Interviewer: The target is a DUF2203 domain-containing protein from an Acidobacteriota bacterium.

Its sequence is: MADSAAADKKRFTYDEAVRLLPEVRRITDAAYRAVDSASAEASTTEQAQAQVEALVTRWAQDVMALGLEVKGLWLVDFDSGSGYYCWQYPEEGLQFFHTYEEGFRGRTRIH

The starting nanobody, numbered sequentially, is: EVQLVESGGGLVQAGGSLRLSCVASGITFGLVEMAWYRQPPGNERDWVATIVDGITSYADSVKGRFTVSRDNAKNTLYLQMNSLEPEDTATYYCWDYWDSIWGQGTLVTVSS

The predicted pose of the binder on its target:
């Protein structure tokens, strides 16, 4: 993020990110299931699209409120100060890292 | 295999406008982050603008003058550049978070 006018950008140690991950997973799992239900219950395609868009936006806002970066649908990055710990729902743990110059396919497993 | 191809660069006078395009050849997810960067002659590559899920952000130096947008039906990322200044002279690159790849770039030259 290069815009300094926004809310404070948070940085995480690995341990801090691991401790927060259960909450991120809970929020994301709830949003994922809400999107699935909204699609099944909608009476029109327009209604389904509007509900899904609202749910995804709320999910993104909730994740960003924890100081995290949304990199795509169900994709969350934790800024470490030297790169990102990278998590994609429904991965069980915080298992991947990539540099600021890399993206999803450039991530490597943390051991 | 996915490739990114930038176009729309050229020579323009200060105060002018250009619209850059970046076309993905292959499959690119529409909600995944894409970005524009630029490399001025003899300098490092600098971030310009980012779009993810309709959310945009801009470097301070281009805010208010440049607009990033995406047409998912055409797998195309755009950069509308207005009120161009000589300092905007650079090779402009697009970047795709999912595939972690860069395009080959398109040159923009802004003359005084």
């Amino acid at each position: 993020m290069a815009d300094s006018a926004a809310a404070d950008k948070k940085r995480f140690t690995y341990d801090e990110a691991v401790r927060l991950l259960p909450e991120v997973r809970r929020i994301t799992d709830a949003a994922y299931r809400a999107v699935d239900s909204a699609s099944a219950e909608a009476s029109t395609t327009e209604q389904a699209q509007a509900q899904v868009e609202a749910l995804v936006t709320r999910w993104a806002q909730d994740v960003m409120a924890l100081g995290l970066e949304v990199k795509g649908l169900w994709l969350v990055d934790f800024d470490s100060g030297s790169g990102y710990y990278c998590w994609q729902y429904p991965e069980e743990g915080l298992q991947f890292f990539h540099t600021y110059e890399e993206g999803f396919r450039g991530r490597t497993r943390i051991h | 295999e996915v490739q990114l191809v930038e176009s729309g660069g050229g020579l323009v006078q200060a105060g002018g406008s250009l619209r850059l395009s970046c076309v993905a050849s292959g499959i690119t997810f529409g909600l995944v982050e894409m970005a524009w960067y630029r490399q001025p002659p003899g300098n490092e590559r600098d971030w310009v603008a980012t779009i993810v899920d309709g959310i945009t952000s801009y470097a301070d130096s281009v805010k208010g003058r440049f607009t990033v947008s995406r047409d998912n039906a055409k797998n195309t990322l755009y950069l509308q550049m207005n009120s161009l200044e000589p300092e905007d002279t650079a090779t402009y690159y697009c970047w795709d978070y999912w595939d972690s790849i860069w395009g080959q770039g398109t040159l923009v030259t802004v003359s005084s």

Designer: All structures here, and all verdicts on whether binding rises, falls or holds, are computed rather than measured.

Interviewer: The first step is Gly54Phe, in the binder's CDR2. What happens?

Designer: It is predicted to be beneficial and becomes the current lead. Glycine has no lasting contact with the target, whereas the phenylalanine ring lies against Glu53 on a target helix, probably covering surface that was left bare. Elsewhere, binder Leu31 gains a backbone hydrogen bond with target Leu73 and several CDR3 contacts rearrange, so the benefit may extend beyond the ring itself.

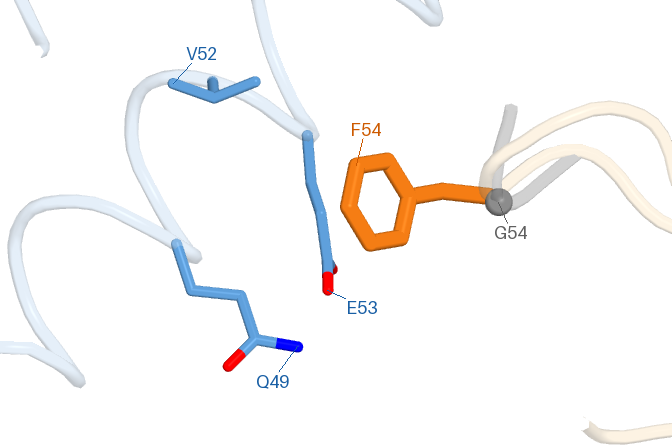
Gly54Phe near target Gln49, Val52 and Glu53, with the old binder overlaid on the new pose, the old side chain gray, the new one orange and target residues blue. In every panel, a dashed line is a polar contact in that particular model; the text counts only contacts that most of the models share.

Interviewer: What about Asp99Val, in CDR3?

Designer: That variant is predicted to bind more weakly than the current lead. Aspartate rests against target Arg105 and forms a salt bridge with it; valine keeps the contact but cannot pair charges. The cost could come from the lost charge or from fitting a branched side chain into this loop, and this step alone cannot separate the two.

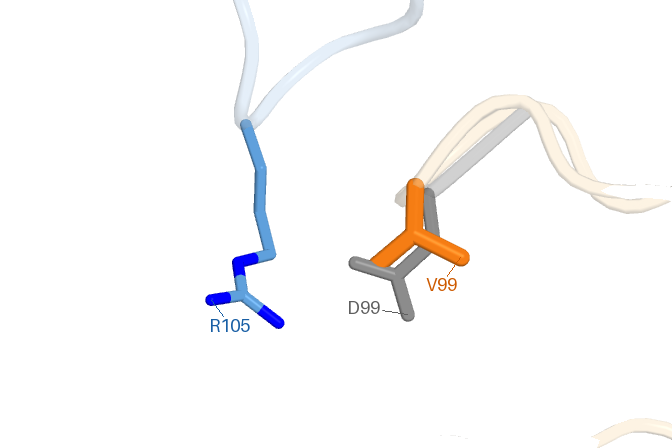
Asp99Val beside target Arg105.

Interviewer: Back in CDR2, how does Phe54Tyr fare?

Designer: The prediction is deleterious, so phenylalanine stays. Either ring meets target Glu53, but with tyrosine the binder shifts on the target. It picks up some contacts, including binder Trp47 against target Asp3, while binder Trp98 loses a backbone hydrogen bond with target Phe104. The added hydroxyl may be hard to accommodate in the previous pose.

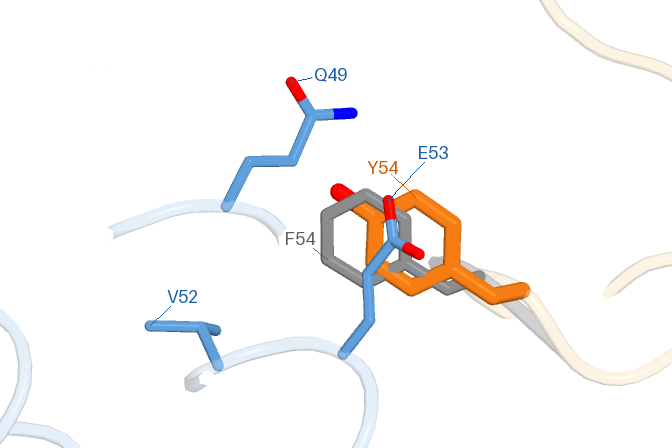
Phe54Tyr with target Gln49, Val52 and Glu53.

Interviewer: And Asp53Arg, next door?

Designer: It is predicted to be strongly deleterious. The aspartate only grazes target Val56 and Leu73, yet with arginine the binder can no longer be placed reliably. A long, positive side chain may suit those hydrophobic neighbours poorly, or aspartate may help shape CDR2, but there are no dependable new contacts to tell us.

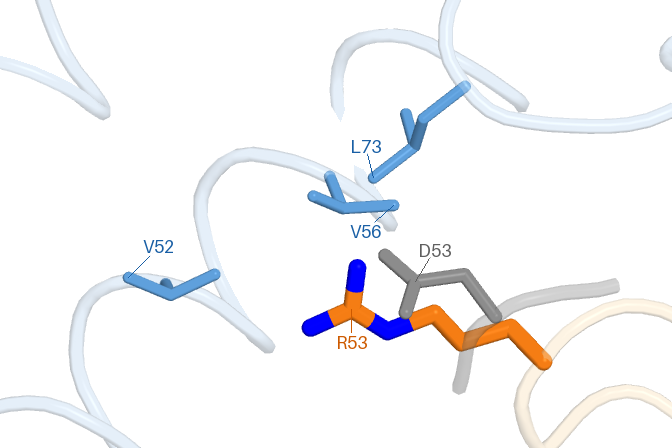
Asp53Arg with target Val52, Val56 and Leu73.

Interviewer: What does Val52Leu do in the same binder loop?

Designer: Weaker binding is predicted, and the current lead stands. Binder Val52 sits against Gly72 in a target strand, while the leucine variant yields no trustworthy pose. Packing against glycine means approaching the backbone closely, so I suspect there is little room for a longer side chain.

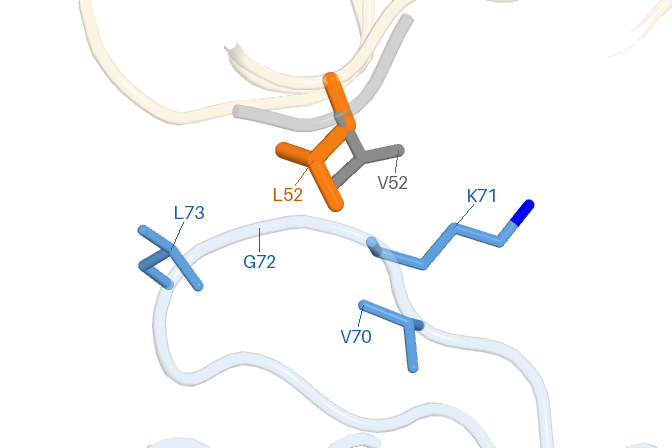
Binder Val52Leu beside target Val70, Lys71, Gly72 and Leu73.

Interviewer: And a smaller residue there, with Val52Ser?

Designer: This too is predicted to bind more weakly. Serine loses the contact with target Gly72 and finds no stable replacement. The binder moves, its Phe54 leaving target Glu53 for Ala60 and Val70, and backbone hydrogen bonds to target Leu73 and Phe104 are lost. Together, the two mutations suggest that valine's compact, nonpolar shape helps seat the loop.

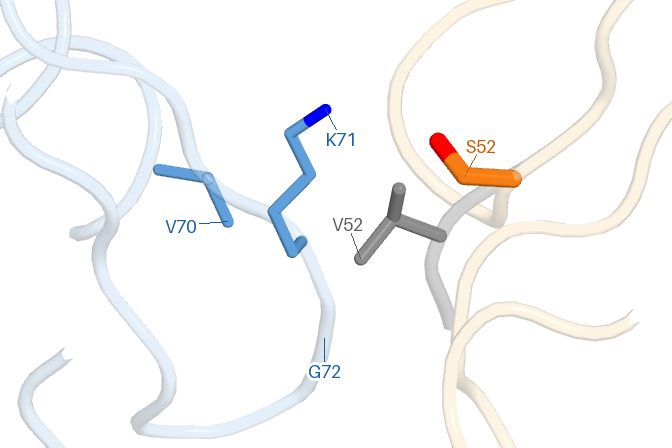
Binder Val52Ser beside target Val70, Lys71 and Gly72.

Interviewer: The next step returns to CDR3 with Asp99Ala. How does it compare?

Designer: It is predicted to bind more tightly, and it joins Gly54Phe in the current lead. Alanine gives up the salt bridge and only brushes target Arg105. Meanwhile, binder Val32 gains contact with target Leu75, and binder Trp95 with target Glu102 and Gly103, although binder Tyr97 and Trp98 lose some contacts. The salt bridge thus looks dispensable. Since valine also removes the charge, the difference may be that a small, unbranched residue lets the loop settle better.

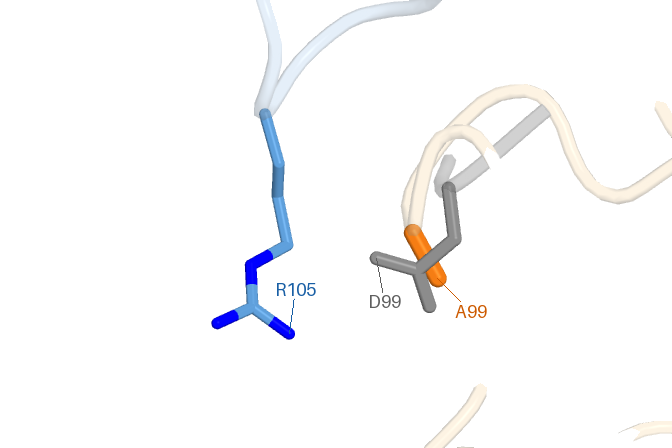
Asp99Ala beside target Arg105.

Interviewer: What comes of Trp98Gln, one position earlier?

Designer: That mutation is predicted to be deleterious. Glutamine preserves the backbone hydrogen bond with target Arg105 but loses tryptophan's packing against target Phe104. A flexible, polar side chain is probably a poor substitute for a broad ring beside that aromatic residue.

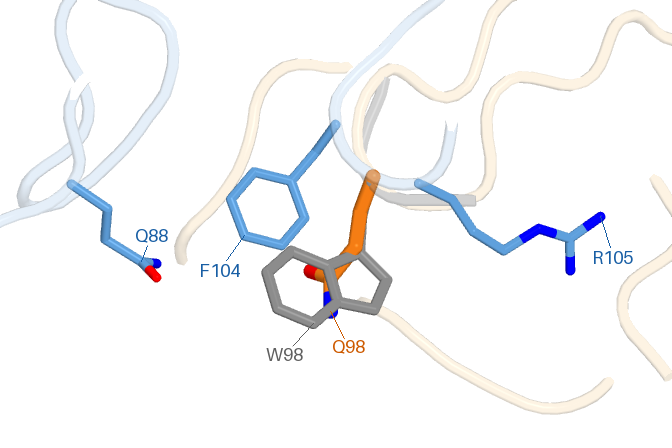
Trp98Gln with target Gln88, Phe104 and Arg105.

Interviewer: How about Ile55Met, in CDR2?

Designer: Tighter binding is predicted, so it is carried forward with Phe54 and Ala99 as the current lead. Isoleucine hardly reaches target Val56 and Ala60, whereas methionine packs against both. They lie about a turn apart on a helix, forming a nonpolar patch that the longer, more flexible side chain seems better able to cover.

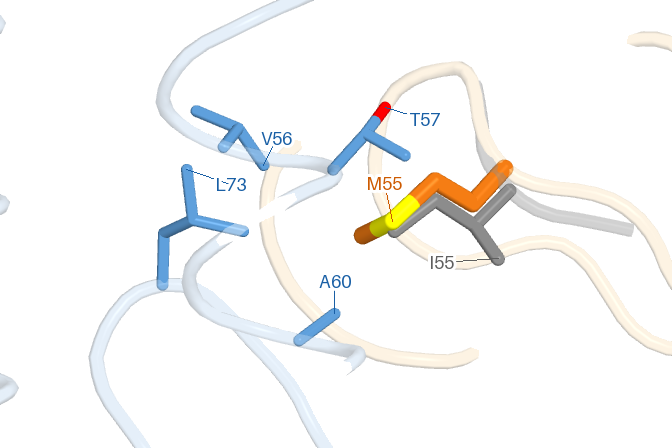
Ile55Met with target Val56, Thr57, Ala60 and Leu73.

Interviewer: What is the result for Trp95Phe, in CDR3?

Designer: It is predicted to bind much more weakly than the current lead. Tryptophan lies against target Glu102 and Gly103; phenylalanine touches Glu101 and Glu102 instead. A new hydrogen bond from binder Trp102 to the backbone of target Glu101 does not make up the difference. The larger ring may be needed to cover the target loop at Gly103.

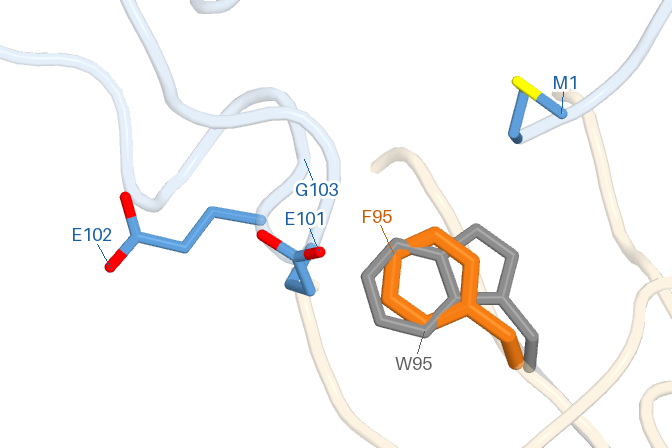
Trp95Phe with target Met1, Glu101, Glu102 and Gly103.

Interviewer: Phe54Tyr comes up again, now alongside Met55 and Ala99. What happens in this setting?

Designer: Here it is predicted to be strongly deleterious. In the current lead, Phe54 touches both Glu53 and Val56 of the target, and tyrosine keeps only Glu53. Binder Met55 also loses target Val56, and binder Val52 trades target Gly72 for Val70. One hydroxyl appears to disturb packing across CDR2, perhaps costing more now that there is more packing to lose.

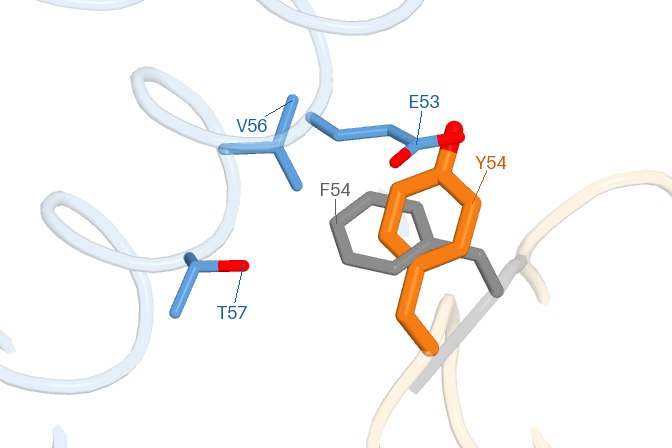
Phe54Tyr with target Glu53, Val56 and Thr57.

Interviewer: And Phe54Asp?

Designer: Much weaker binding is predicted. The ring that covers target Glu53 and Val56 is gone, and no convincing arrangement of the complex emerges. Aspartate offers little nonpolar surface and would bring a negative charge near that glutamate, either of which could contribute.

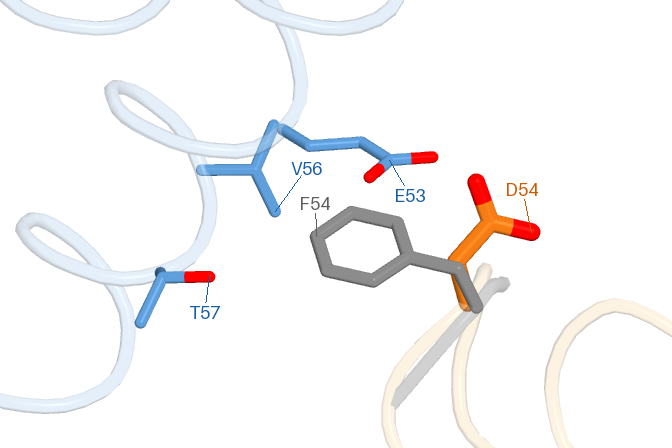
Phe54Asp overlaid on the earlier design's pose, with target Glu53, Val56 and Thr57.

Interviewer: What about the opposite charge, Phe54Arg?

Designer: That is also predicted to be strongly deleterious, and again the pose is uncertain. Arginine could in principle pair with target Glu53, but nothing here supports such a pairing. Set beside glycine, tyrosine and aspartate, it suggests that this site favors a sizeable, wholly nonpolar side chain despite the nearby charge.

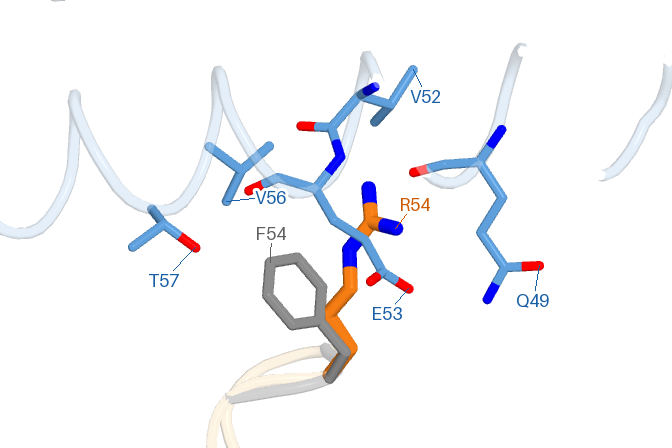
Phe54Arg overlaid on the earlier design's pose, with target Gln49, Val52, Glu53, Val56 and Thr57.

Interviewer: Turning to CDR1, how does Val32Arg do?

Designer: The variant is predicted to bind far more weakly. Valine nestles against target Leu75, while arginine merely skims target Lys71 and Gly72. Binder Leu31 loses its backbone hydrogen bond with target Leu73, and CDR2 loses packing against target Gly72 and Val56. The long, charged side chain probably keeps the binder from lying close along this stretch.

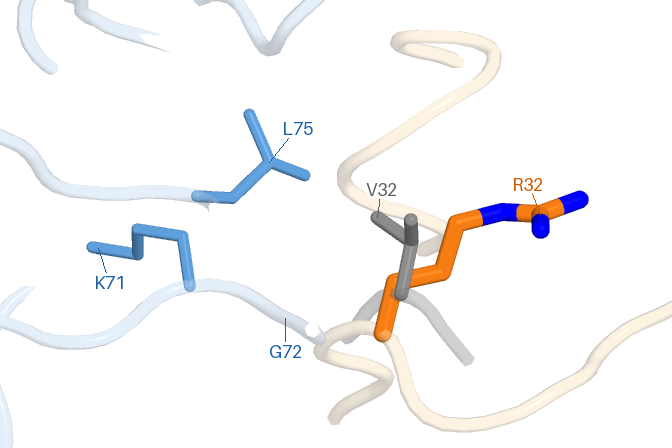
Val32Arg with target Lys71, Gly72 and Leu75.

Interviewer: And Val32Thr?

Designer: It is predicted to be neutral, so the current lead keeps valine. Threonine retains the contact with target Leu75 and adds Gly72, and binder Trp98 also reaches that leucine, with no clear net gain. Threonine and valine have nearly the same branched shape, which suggests that size matters more here than strict hydrophobicity.

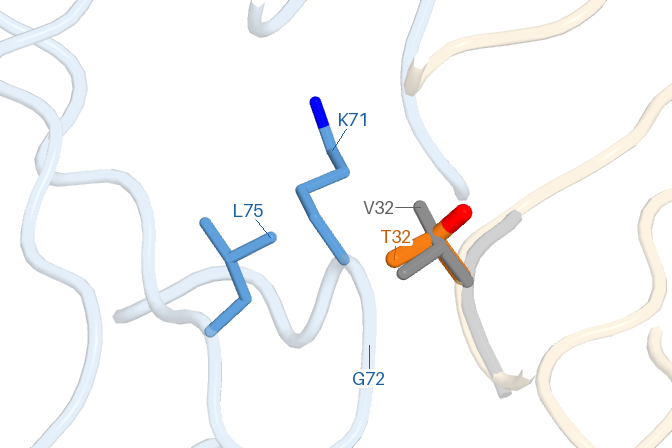
Val32Thr with target Lys71, Gly72 and Leu75.

Interviewer: In CDR3, what does Trp98Glu give?

Designer: It is predicted to bind more weakly. Like glutamine, glutamate holds the backbone hydrogen bond with target Arg105 and gives up the packing against Phe104. No salt bridge with that arginine appears, so the charge seems to offer nothing in exchange for the ring.

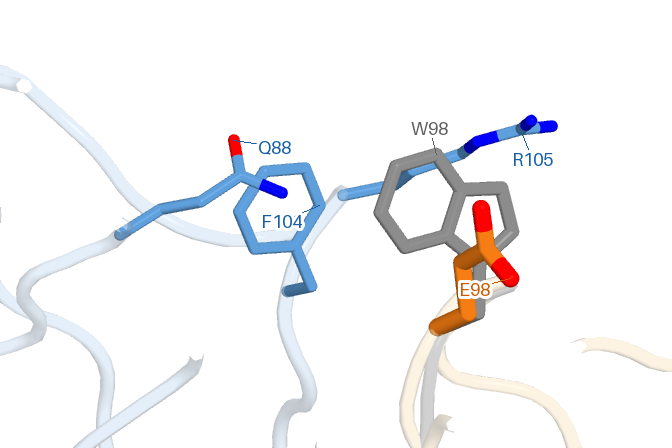
Trp98Glu with target Gln88, Phe104 and Arg105.

Interviewer: And a hydrophobic residue there, with Trp98Leu?

Designer: The mutation is predicted to be strongly deleterious. Leucine still touches target Phe104 but loses the backbone hydrogen bond with Arg105. Binder Ser100 gains hydrogen bonds to the backbone of both, yet CDR1 and CDR2 lose contacts with target Leu75, Gly72 and Val56. Of the residues tried here, only tryptophan supplies both the packing and the backbone bond, and the wider disturbance may explain why leucine costs most.

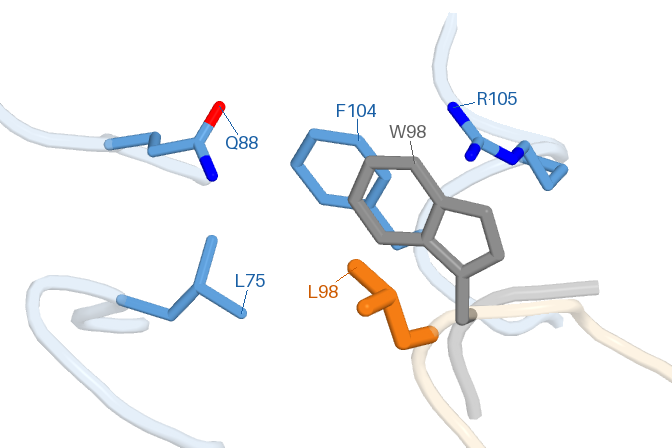
Trp98Leu with target Leu75, Gln88, Phe104 and Arg105.

Interviewer: Which design comes out best overall?

Designer: Gly54Phe+Ile55Met+Asp99Ala, which is predicted to bind much more tightly than the starting nanobody, with a confidently modelled interface.

Its sequence is: EVQLVESGGGLVQAGGSLRLSCVASGITFGLVEMAWYRQPPGNERDWVATIVDFMTSYADSVKGRFTVSRDNAKNTLYLQMNSLEPEDTATYYCWDYWASIWGQGTLVTVSS

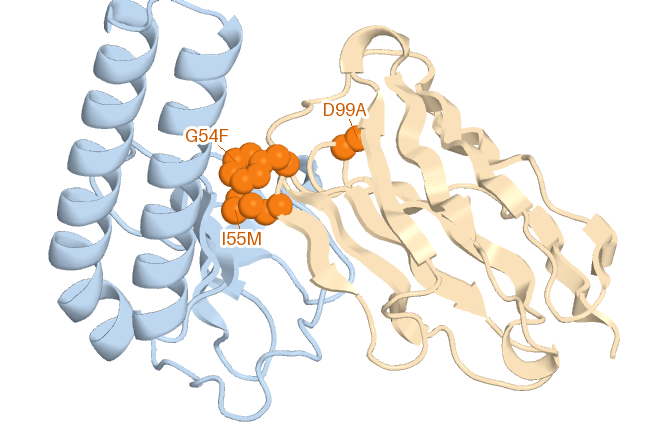
The whole final complex, with the target pale blue, the binder pale orange and the side chains of Gly54Phe+Ile55Met+Asp99Ala as orange spheres.

Interviewer: So what does this target want from a binder?

Designer: The predictions favor closely fitted nonpolar side chains in CDR2: phenylalanine at 54 and methionine at 55 against the target helix bearing Glu53, Val56 and Ala60, and valine at 52 against target Lys71 and Gly72. Aspartate is preferred to arginine at binder position 53. In CDR1, position 32 suits a small branched residue, valine or threonine, against target Leu75.

In CDR3, they favor tryptophan at 95 over target Glu102 and Gly103, tryptophan at 98 against target Phe104, and a small alanine at 99, even at the price of a salt bridge.

Other binder residues supply polar contacts in the model, although no step tests them. Leu31 pairs with the backbone of target Leu73, Glu33 forms a salt bridge and a backbone hydrogen bond with target Lys71, Tyr97 hydrogen-bonds to target Asp77 and His98, and Ser100 bonds to the backbone of target Gly103.

On the binder, the predictions argue against a hydroxyl or a charge at 54, arginine at 32 or 53, leucine or serine at 52, valine at 99, and smaller replacements for the tryptophans at 95 and 98. At the positions explored, they favor matching the target's shape over adding an opposite charge beside its charged residues.